The target was a bacterial DUF503 domain-containing protein: MIIGLRTVELFIPHAQSLKEKRQVLRRIKDRVKSKLNVSYSEIDHQDKWQRSCLGFVTIANRRVDIDRRLDSIIRIIEADDRVVVVEMEQEYL

The starting nanobody, numbered sequentially like the target, was: EVQLVESGGGVVQPGGSLRLSCVASRITVRDSQMAWYRQTPGNQRDWLATIKTSGITFYADSVKGRFTVSRDNAKNTVYLQMNSLRPEDTALYYCRDFNYNYWGQGTLVTVSS

The two are predicted to dock like this:
């Protein structure tokens, strides 16, 4: 049993309120939830309009399955032109 | 093996311009989010600019209006055009790919009179 954690630091340059940020994040979270078996939350910058840090966790028996699943998250986020990935990290637990 | 090779750094006077290049191998720059960072001694790497796969670009506030990121898909190269350079722009500049999370080795930019 392996637990994978991916943290993703986001910049949302055109958000002018927390409501606008939440709308962007909700679309991303909904797309991830519809395609992948992961748990996720905003883990930092909750009070900032243009920044967010999202945490994603998943469980599998092999690292390659963790990697494939968590890498799919980056591709989903990249497809959204309202948001920029400015940092990402991955850990196995 | 993926490689990113930065070049075009050097010494320039304040107000001057430089164009940095990042030549990629074993990846296609059109298919990856590519970004530029810089680092001064004792500090973390700072994000500067991103070009998304769609071609849309984004900039950190510190460089917006002075720096431009672009790409040439035929040459598999990403550029950073740096104008109106200031002494505080002195740093080691890196490019990064997000498909494989590779970094280049960096190219040094020194802005001094």
């Amino acid at each position: 049993m392996i637990i994978g954690l991916r943290t993703v630091e986001l910049f949302i340059p055109h958000a002018q309120s927390l409501k606008e940020k939440r709308q962007v994040l909700r679309r991303i979270k909904d797309r991830v939830k519809s395609k992948l078996n992961v748990s996720y939350s905003e883990i930092d910058h909750q009070d900032k309009w243009q920044r967010s840090c999202l945490g994603f966790v998943t469980i599998a028996n092999r690292r390659v399955d963790i990697d494939r699943r968590l890498d799919s998250i980056i591709r989903i986020i990249e497809a959204d032109d309202r948001v920029v990935v400015v940092e990402m990290e991955q850990e196995y637990l | 093996e993926v490689q990113l090779v930065e070049s075009g750094g050097g010494v320039v006077q304040p107000g001057g311009s430089l164009r940095l290049s990042c030549v990629a191998s074993r990846i296609t720059v059109r298919d990856s989010q590519m970004a530029w960072y810089r680092q001064t001694p004792g500090n973390q790497r700072d994000w500067l600019a991103t070009i998304k796969t769609s071609g849309i670009t984004f900039y950190a506030d510190s460089v917006k209006g002075r720096f431009t990121v672009s790409r040439d898909n035929a040459k598999n190269t990403v550029y950073l055009q740096m104008n109106s350079l200031r002494p505080e722009d002195t740093a080691l500049y890196y490019c990064r790919d997000f498909n494989y999370n590779y970094w280049g080795q960096g190219t040094l930019v020194t802005v001094s009179s």

All structures and binding effects described here come from computation rather than experiment.

## Mutant 1: R96V

R96V in CDR3 greatly reduced predicted binding. The arginine had formed a salt bridge with target E87, and with valine the nanobody could not be placed reliably. A short, nonpolar side chain cannot pair with a carboxylate, which probably explained the loss.

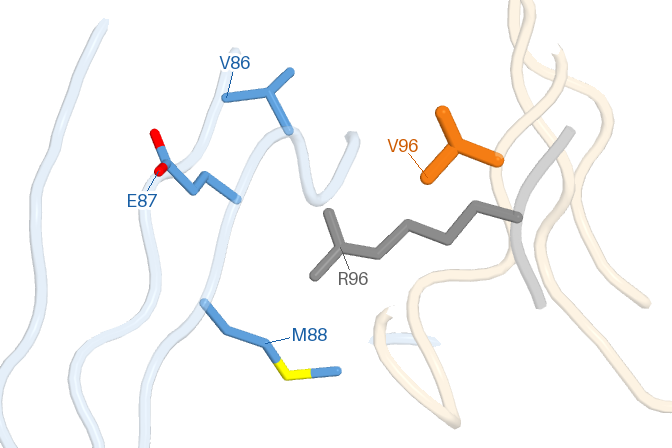
R96V beside target V86, E87 and M88, with the old side chain gray, the new one orange and target residues blue. Each close-up shows one of several predicted models, with close polar atoms joined by dashes; the discussion ignores those that don't recur across predictions.

## Mutant 2: V29I and S32L

With V29I and S32L in CDR1, predicted binding was weaker. Neither position contacted the target consistently, before or after mutation. Binder F98 gained packing against target V86 and E87, while binder K52 lost its packing against target D81, suggesting an indirect effect.

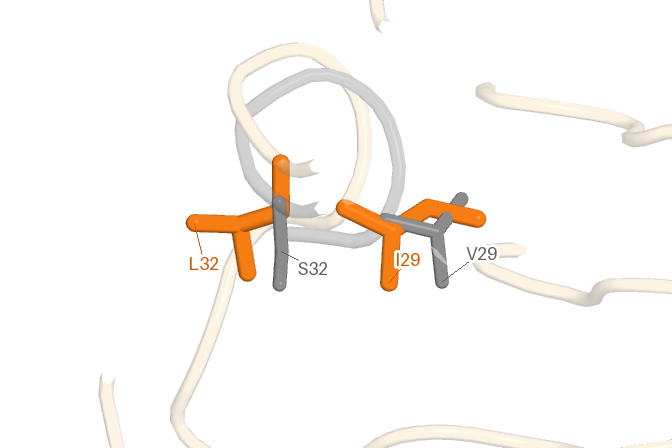
V29I and S32L, with no target residue near enough to draw.

## Mutant 3: N99Q

N99Q in CDR3 left predicted binding essentially unchanged. The asparagine had no persistent partner, and glutamine, one methylene longer, only grazed target E78. The starting design remained the parent sequence.

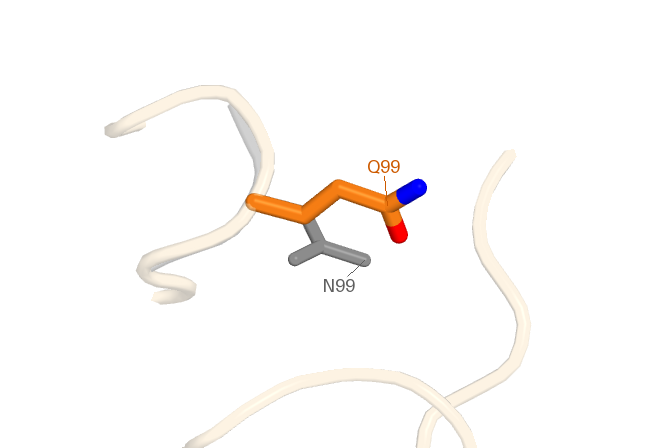
N99Q, with no target residue within drawing range.

## Mutant 4: F58L and F98Y

Combining F58L in CDR2 with F98Y in CDR3 caused a large predicted loss. Binder F58 had rested against target P13 and V84, and binder F98 against target V85 and M88. The mutant had no dependable binding mode. Either removing a ring or adding a hydroxyl could have disturbed these nonpolar contacts.

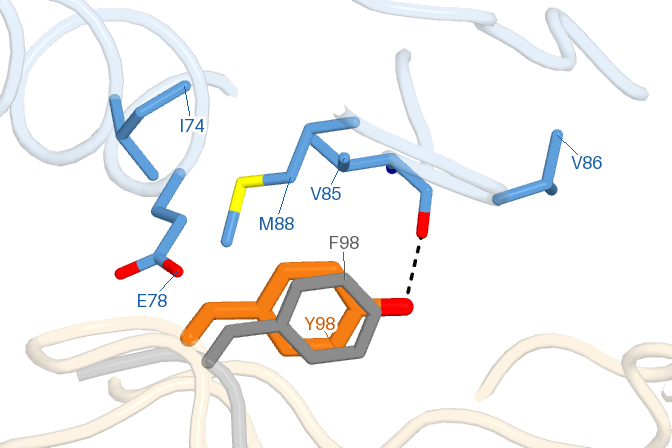
F98Y with target I74, E78, V85, V86 and M88.

## Mutant 5: K52G and F98L

The modelled interface deteriorated sharply with K52G in CDR2 and F98L in CDR3, leaving no well-defined complex. Binder K52 had hydrogen-bonded to the backbone of target E78, D80 and V83, where a helix gives way to a loop. Glycine cannot replace those side-chain bonds, although F98L may also have contributed.

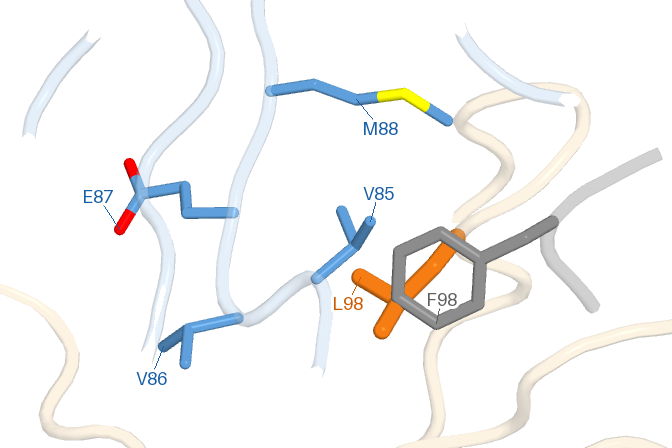
F98L with target V85, V86, E87 and M88.

## Mutant 6: Y59K and R96D

Y59K in CDR2 and R96D in CDR3 made predicted binding much weaker, and the nanobody's placement became uncertain. Binder Y59 had only brushed target F11, whereas R96D put a negative charge in place of target E87's salt-bridge partner. Charge reversal was the likelier cause, but it was not tested alone.

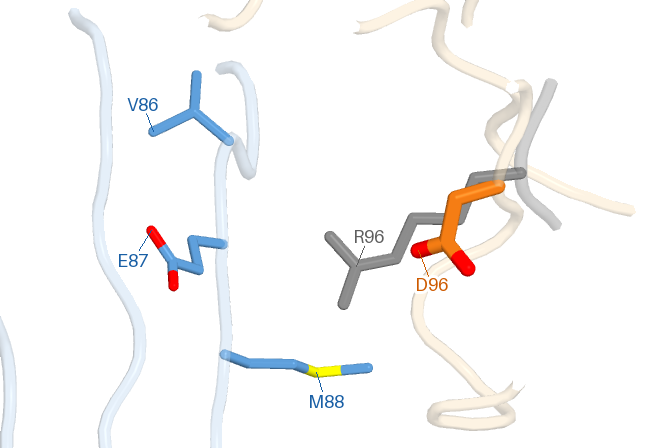
R96D with target V86, E87 and M88.

## Mutant 7: F98M

F98M in CDR3 improved predicted binding. Phenylalanine had packed against target V85 and M88, and methionine retained only V85. A flexible, nonpolar side chain may have fitted this strand more comfortably, though the contacts alone did not explain the gain. This mutant became the parent sequence.

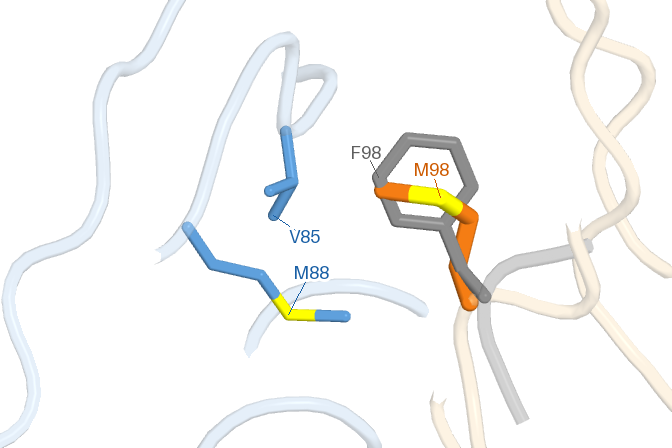
F98M with target V85 and M88.

## Mutant 8: N99Q

Introduced into the parent sequence carrying M98, N99Q gave a predicted gain. The asparagine had skimmed target D71, I74, R75 and E78; glutamine hydrogen-bonded to the D71 backbone and packed against I74 and R75. Binder Y100 also gained packing with target D71 and a hydrogen bond to R75, and binder R96 bonded to the backbone of target M88.

Because the same mutation had been neutral beside F98, methionine may have positioned CDR3 so that the longer amide could reach the target helix. N99Q was carried forward.

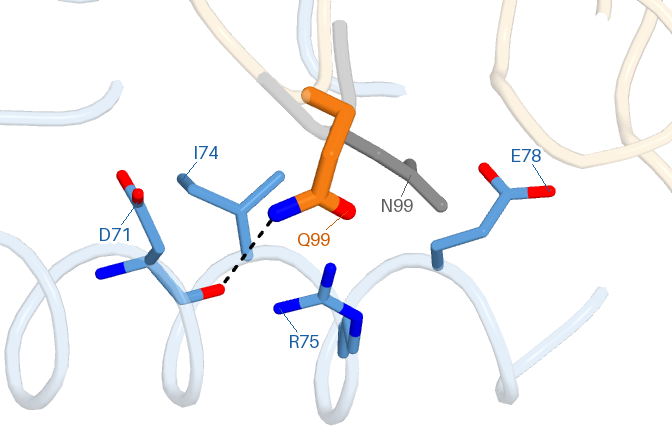
N99Q with target D71, I74, R75 and E78.

## Mutant 9: K52L and I56T

Predicted binding fell steeply with K52L and I56T in CDR2. Leucine packed against target D81 but lacked the lysine's hydrogen bonds to the target backbone, and threonine kept little of isoleucine's contact with D81. Binder T53 lost its hydrogen bonds and packing with target E78. New bonds to E78 from the backbone of binder Q33 and Q99 apparently did not compensate.

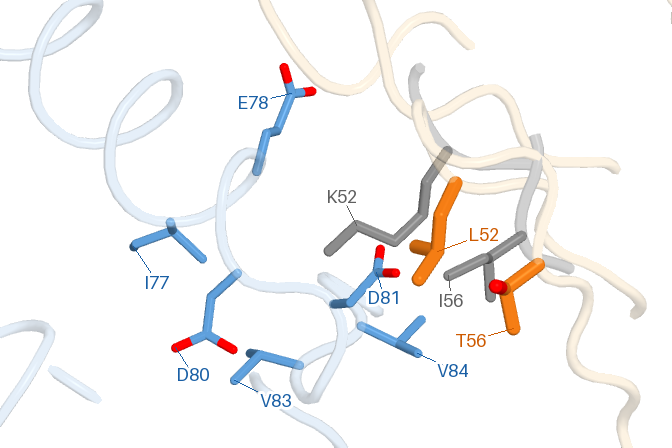
K52L and I56T with target I77, E78, D80, D81, V83 and V84.

## Mutant 10: K52F

K52F alone made the modelled interaction far weaker, and no convincing complex emerged. Phenylalanine is bulky and cannot donate side-chain hydrogen bonds. This suggested that the backbone carbonyls of target E78, D80 and V83 called for lysine's slender chain and charged tip.

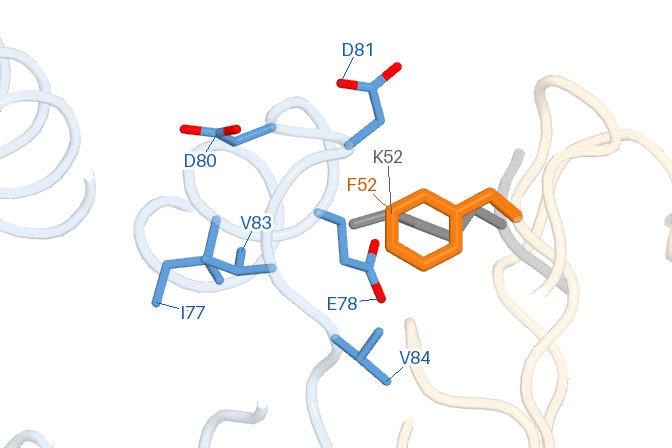
K52F with target I77, E78, D80, D81, V83 and V84.

## Mutant 11: R96N

A large predicted loss followed R96N. Asparagine kept neither the salt bridge to target E87 nor the hydrogen bond to the M88 backbone, probably because it is short and uncharged. Binder M98 gained packing against target E87, but binder T53 lost its contacts with target E78.

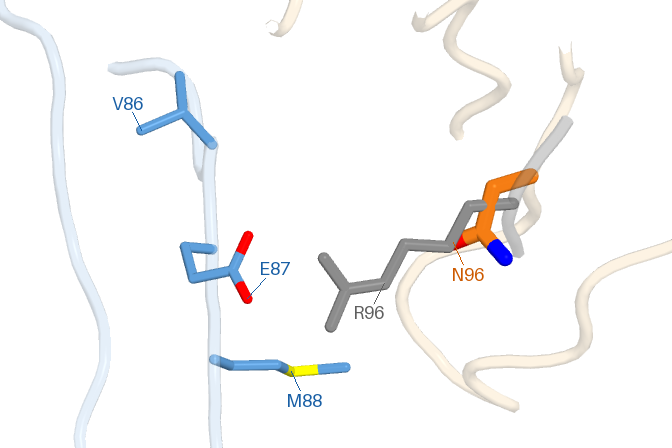
R96N with target V86, E87 and M88.

## Mutant 12: N101Q

N101Q in CDR3 markedly reduced predicted binding. Both amides packed against target M88, so local contacts did not explain the result. The changes lay around target E78, which gained a hydrogen bond from binder Q33 but lost hydrogen bonds with binder T53 and packing with binder K52. The extra length may have shifted the nanobody.

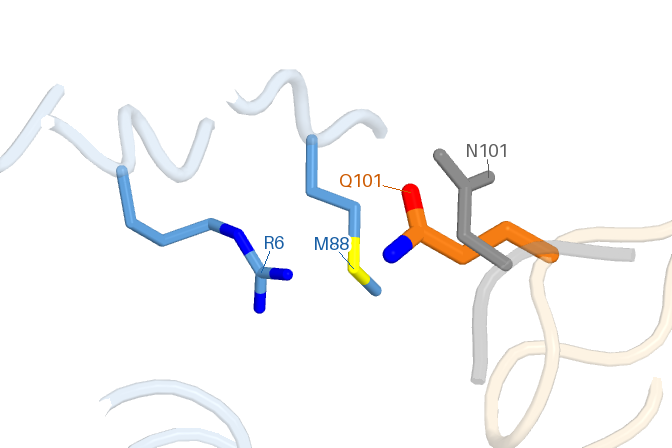
N101Q with target R6 and M88.

## Mutant 13: T50P and K52P

With T50P and K52P in CDR2, the modelled interface deteriorated severely, and no reliable orientation was found. Binder T50 had packed against target V84, next to the backbone held by binder K52. The mutations removed the lysine's amino group and may also have distorted CDR2, since proline restricts backbone geometry.

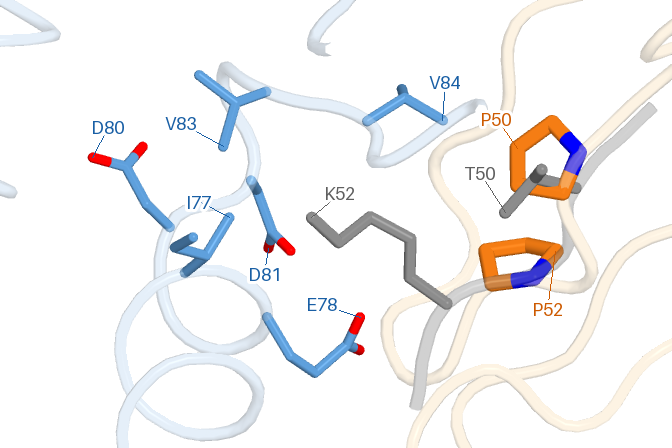
T50P and K52P, overlaid on the parent sequence's pose, with target I77, E78, D80, D81, V83 and V84.

## Mutant 14: S54N and R96K

Predicted binding was much weaker with S54N in CDR2 and R96K in CDR3. Asparagine preserved the serine's hydrogen bond to target D81, but lysine made only marginal contact with target E87 and M88. The contacts pointed toward R96K, without excluding a cost from S54N.

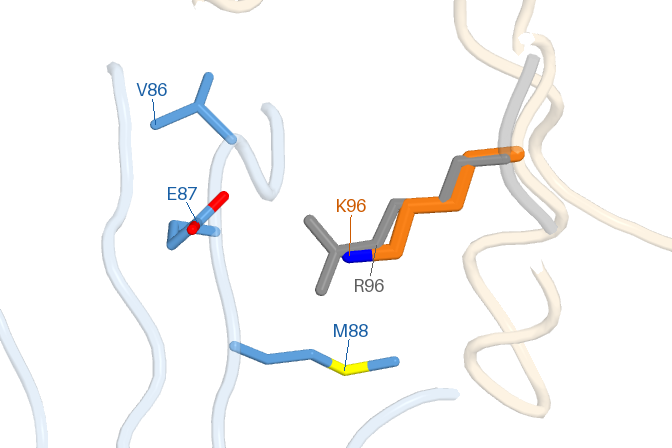
R96K with target V86, E87 and M88.

## Mutant 15: Q99H

Q99H in CDR3 weakened the modelled interaction. Histidine hydrogen-bonded to and packed against target R75 and E78, but gave up the D71 backbone bond and I74 packing. Binder T53 also lost its hold on target E78, so histidine may have competed for a residue that CDR2 already used.

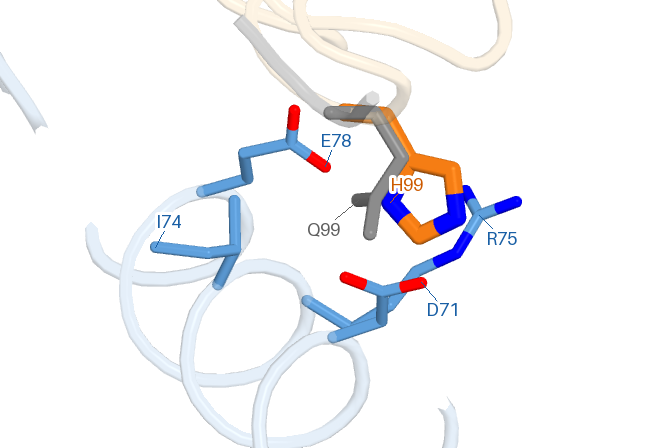
Q99H with target D71, I74, R75 and E78.

## Mutant 16: V29I and S32L

On the parent sequence carrying M98 and Q99, V29I and S32L strengthened predicted binding. Both CDR1 positions still lacked lasting target contact. Binder F58 gained packing against target R82 and V83, while binder Q33 lost its hydrogen bond to the backbone of target V85.

The larger nonpolar side chains may have adjusted neighbouring loops in a way that suited the altered CDR3 but not the original one. Their separate contributions were unknown, and both were carried forward.

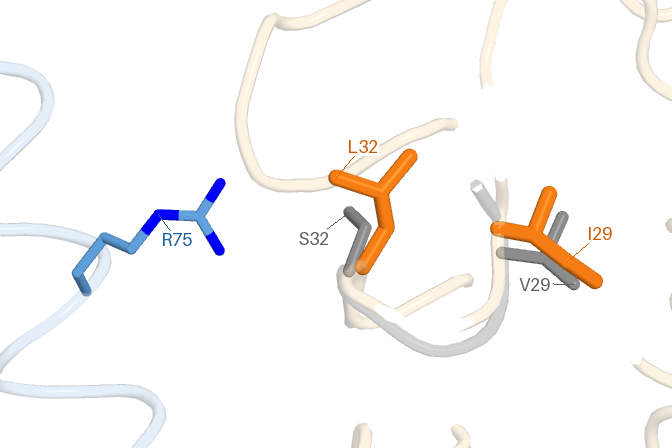
V29I and S32L with target R75.

## Mutant 17: R96K

R96K on its own reduced predicted binding and was not retained. Despite keeping the positive charge, lysine lost both the salt bridge to target E87 and the hydrogen bond to the M88 backbone. Arginine's reach and broad guanidinium group therefore seemed to matter beyond charge alone.

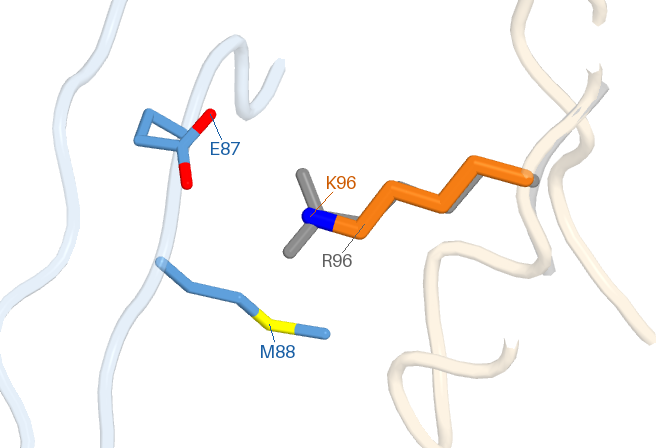
R96K with target E87 and M88.

## Final design and target preferences

The best design carried V29I, S32L, F98M and N99Q, and its predicted binding was far stronger than that of the starting nanobody: EVQLVESGGGVVQPGGSLRLSCVASRITIRDLQMAWYRQTPGNQRDWLATIKTSGITFYADSVKGRFTVSRDNAKNTVYLQMNSLRPEDTALYYCRDMQYNYWGQGTLVTVSS

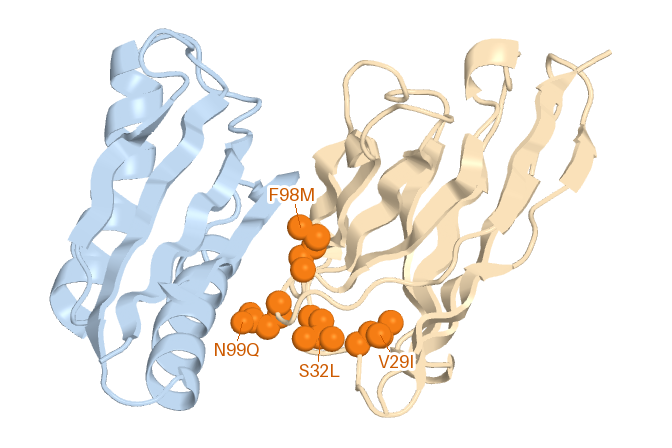
The final complex, with the target pale blue, the binder pale orange and side chains differing from the start as orange spheres.

The predictions favored a binder with two precisely placed basic residues: K52, donating hydrogen bonds to the backbone of target E78, D80 and V83, and R96, engaging target E87 and M88. Every mutant that replaced either showed a predicted loss.

Aromatic residues covered the target's strands and adjoining loops, with binder W47 on target F11, V84 and V86, and binder F58 on target P13 and R82 through V84. Hydroxyl-bearing binder residues Y37, T53 and S54 hydrogen-bonded to target V86, E78 and D81, respectively. None of these positions was varied alone.

In CDR3, the predictions favored flexible, nonpolar M98 against target V85, together with Q99 and Y100 against the target helix around D71 and R75. The larger hydrophobic pair I29 and L32 helped in that setting but not in the starting design. The models disfavored histidine at binder position 99, prolines at 50 and 52 together, and even the conservative mutations N101Q and R96K.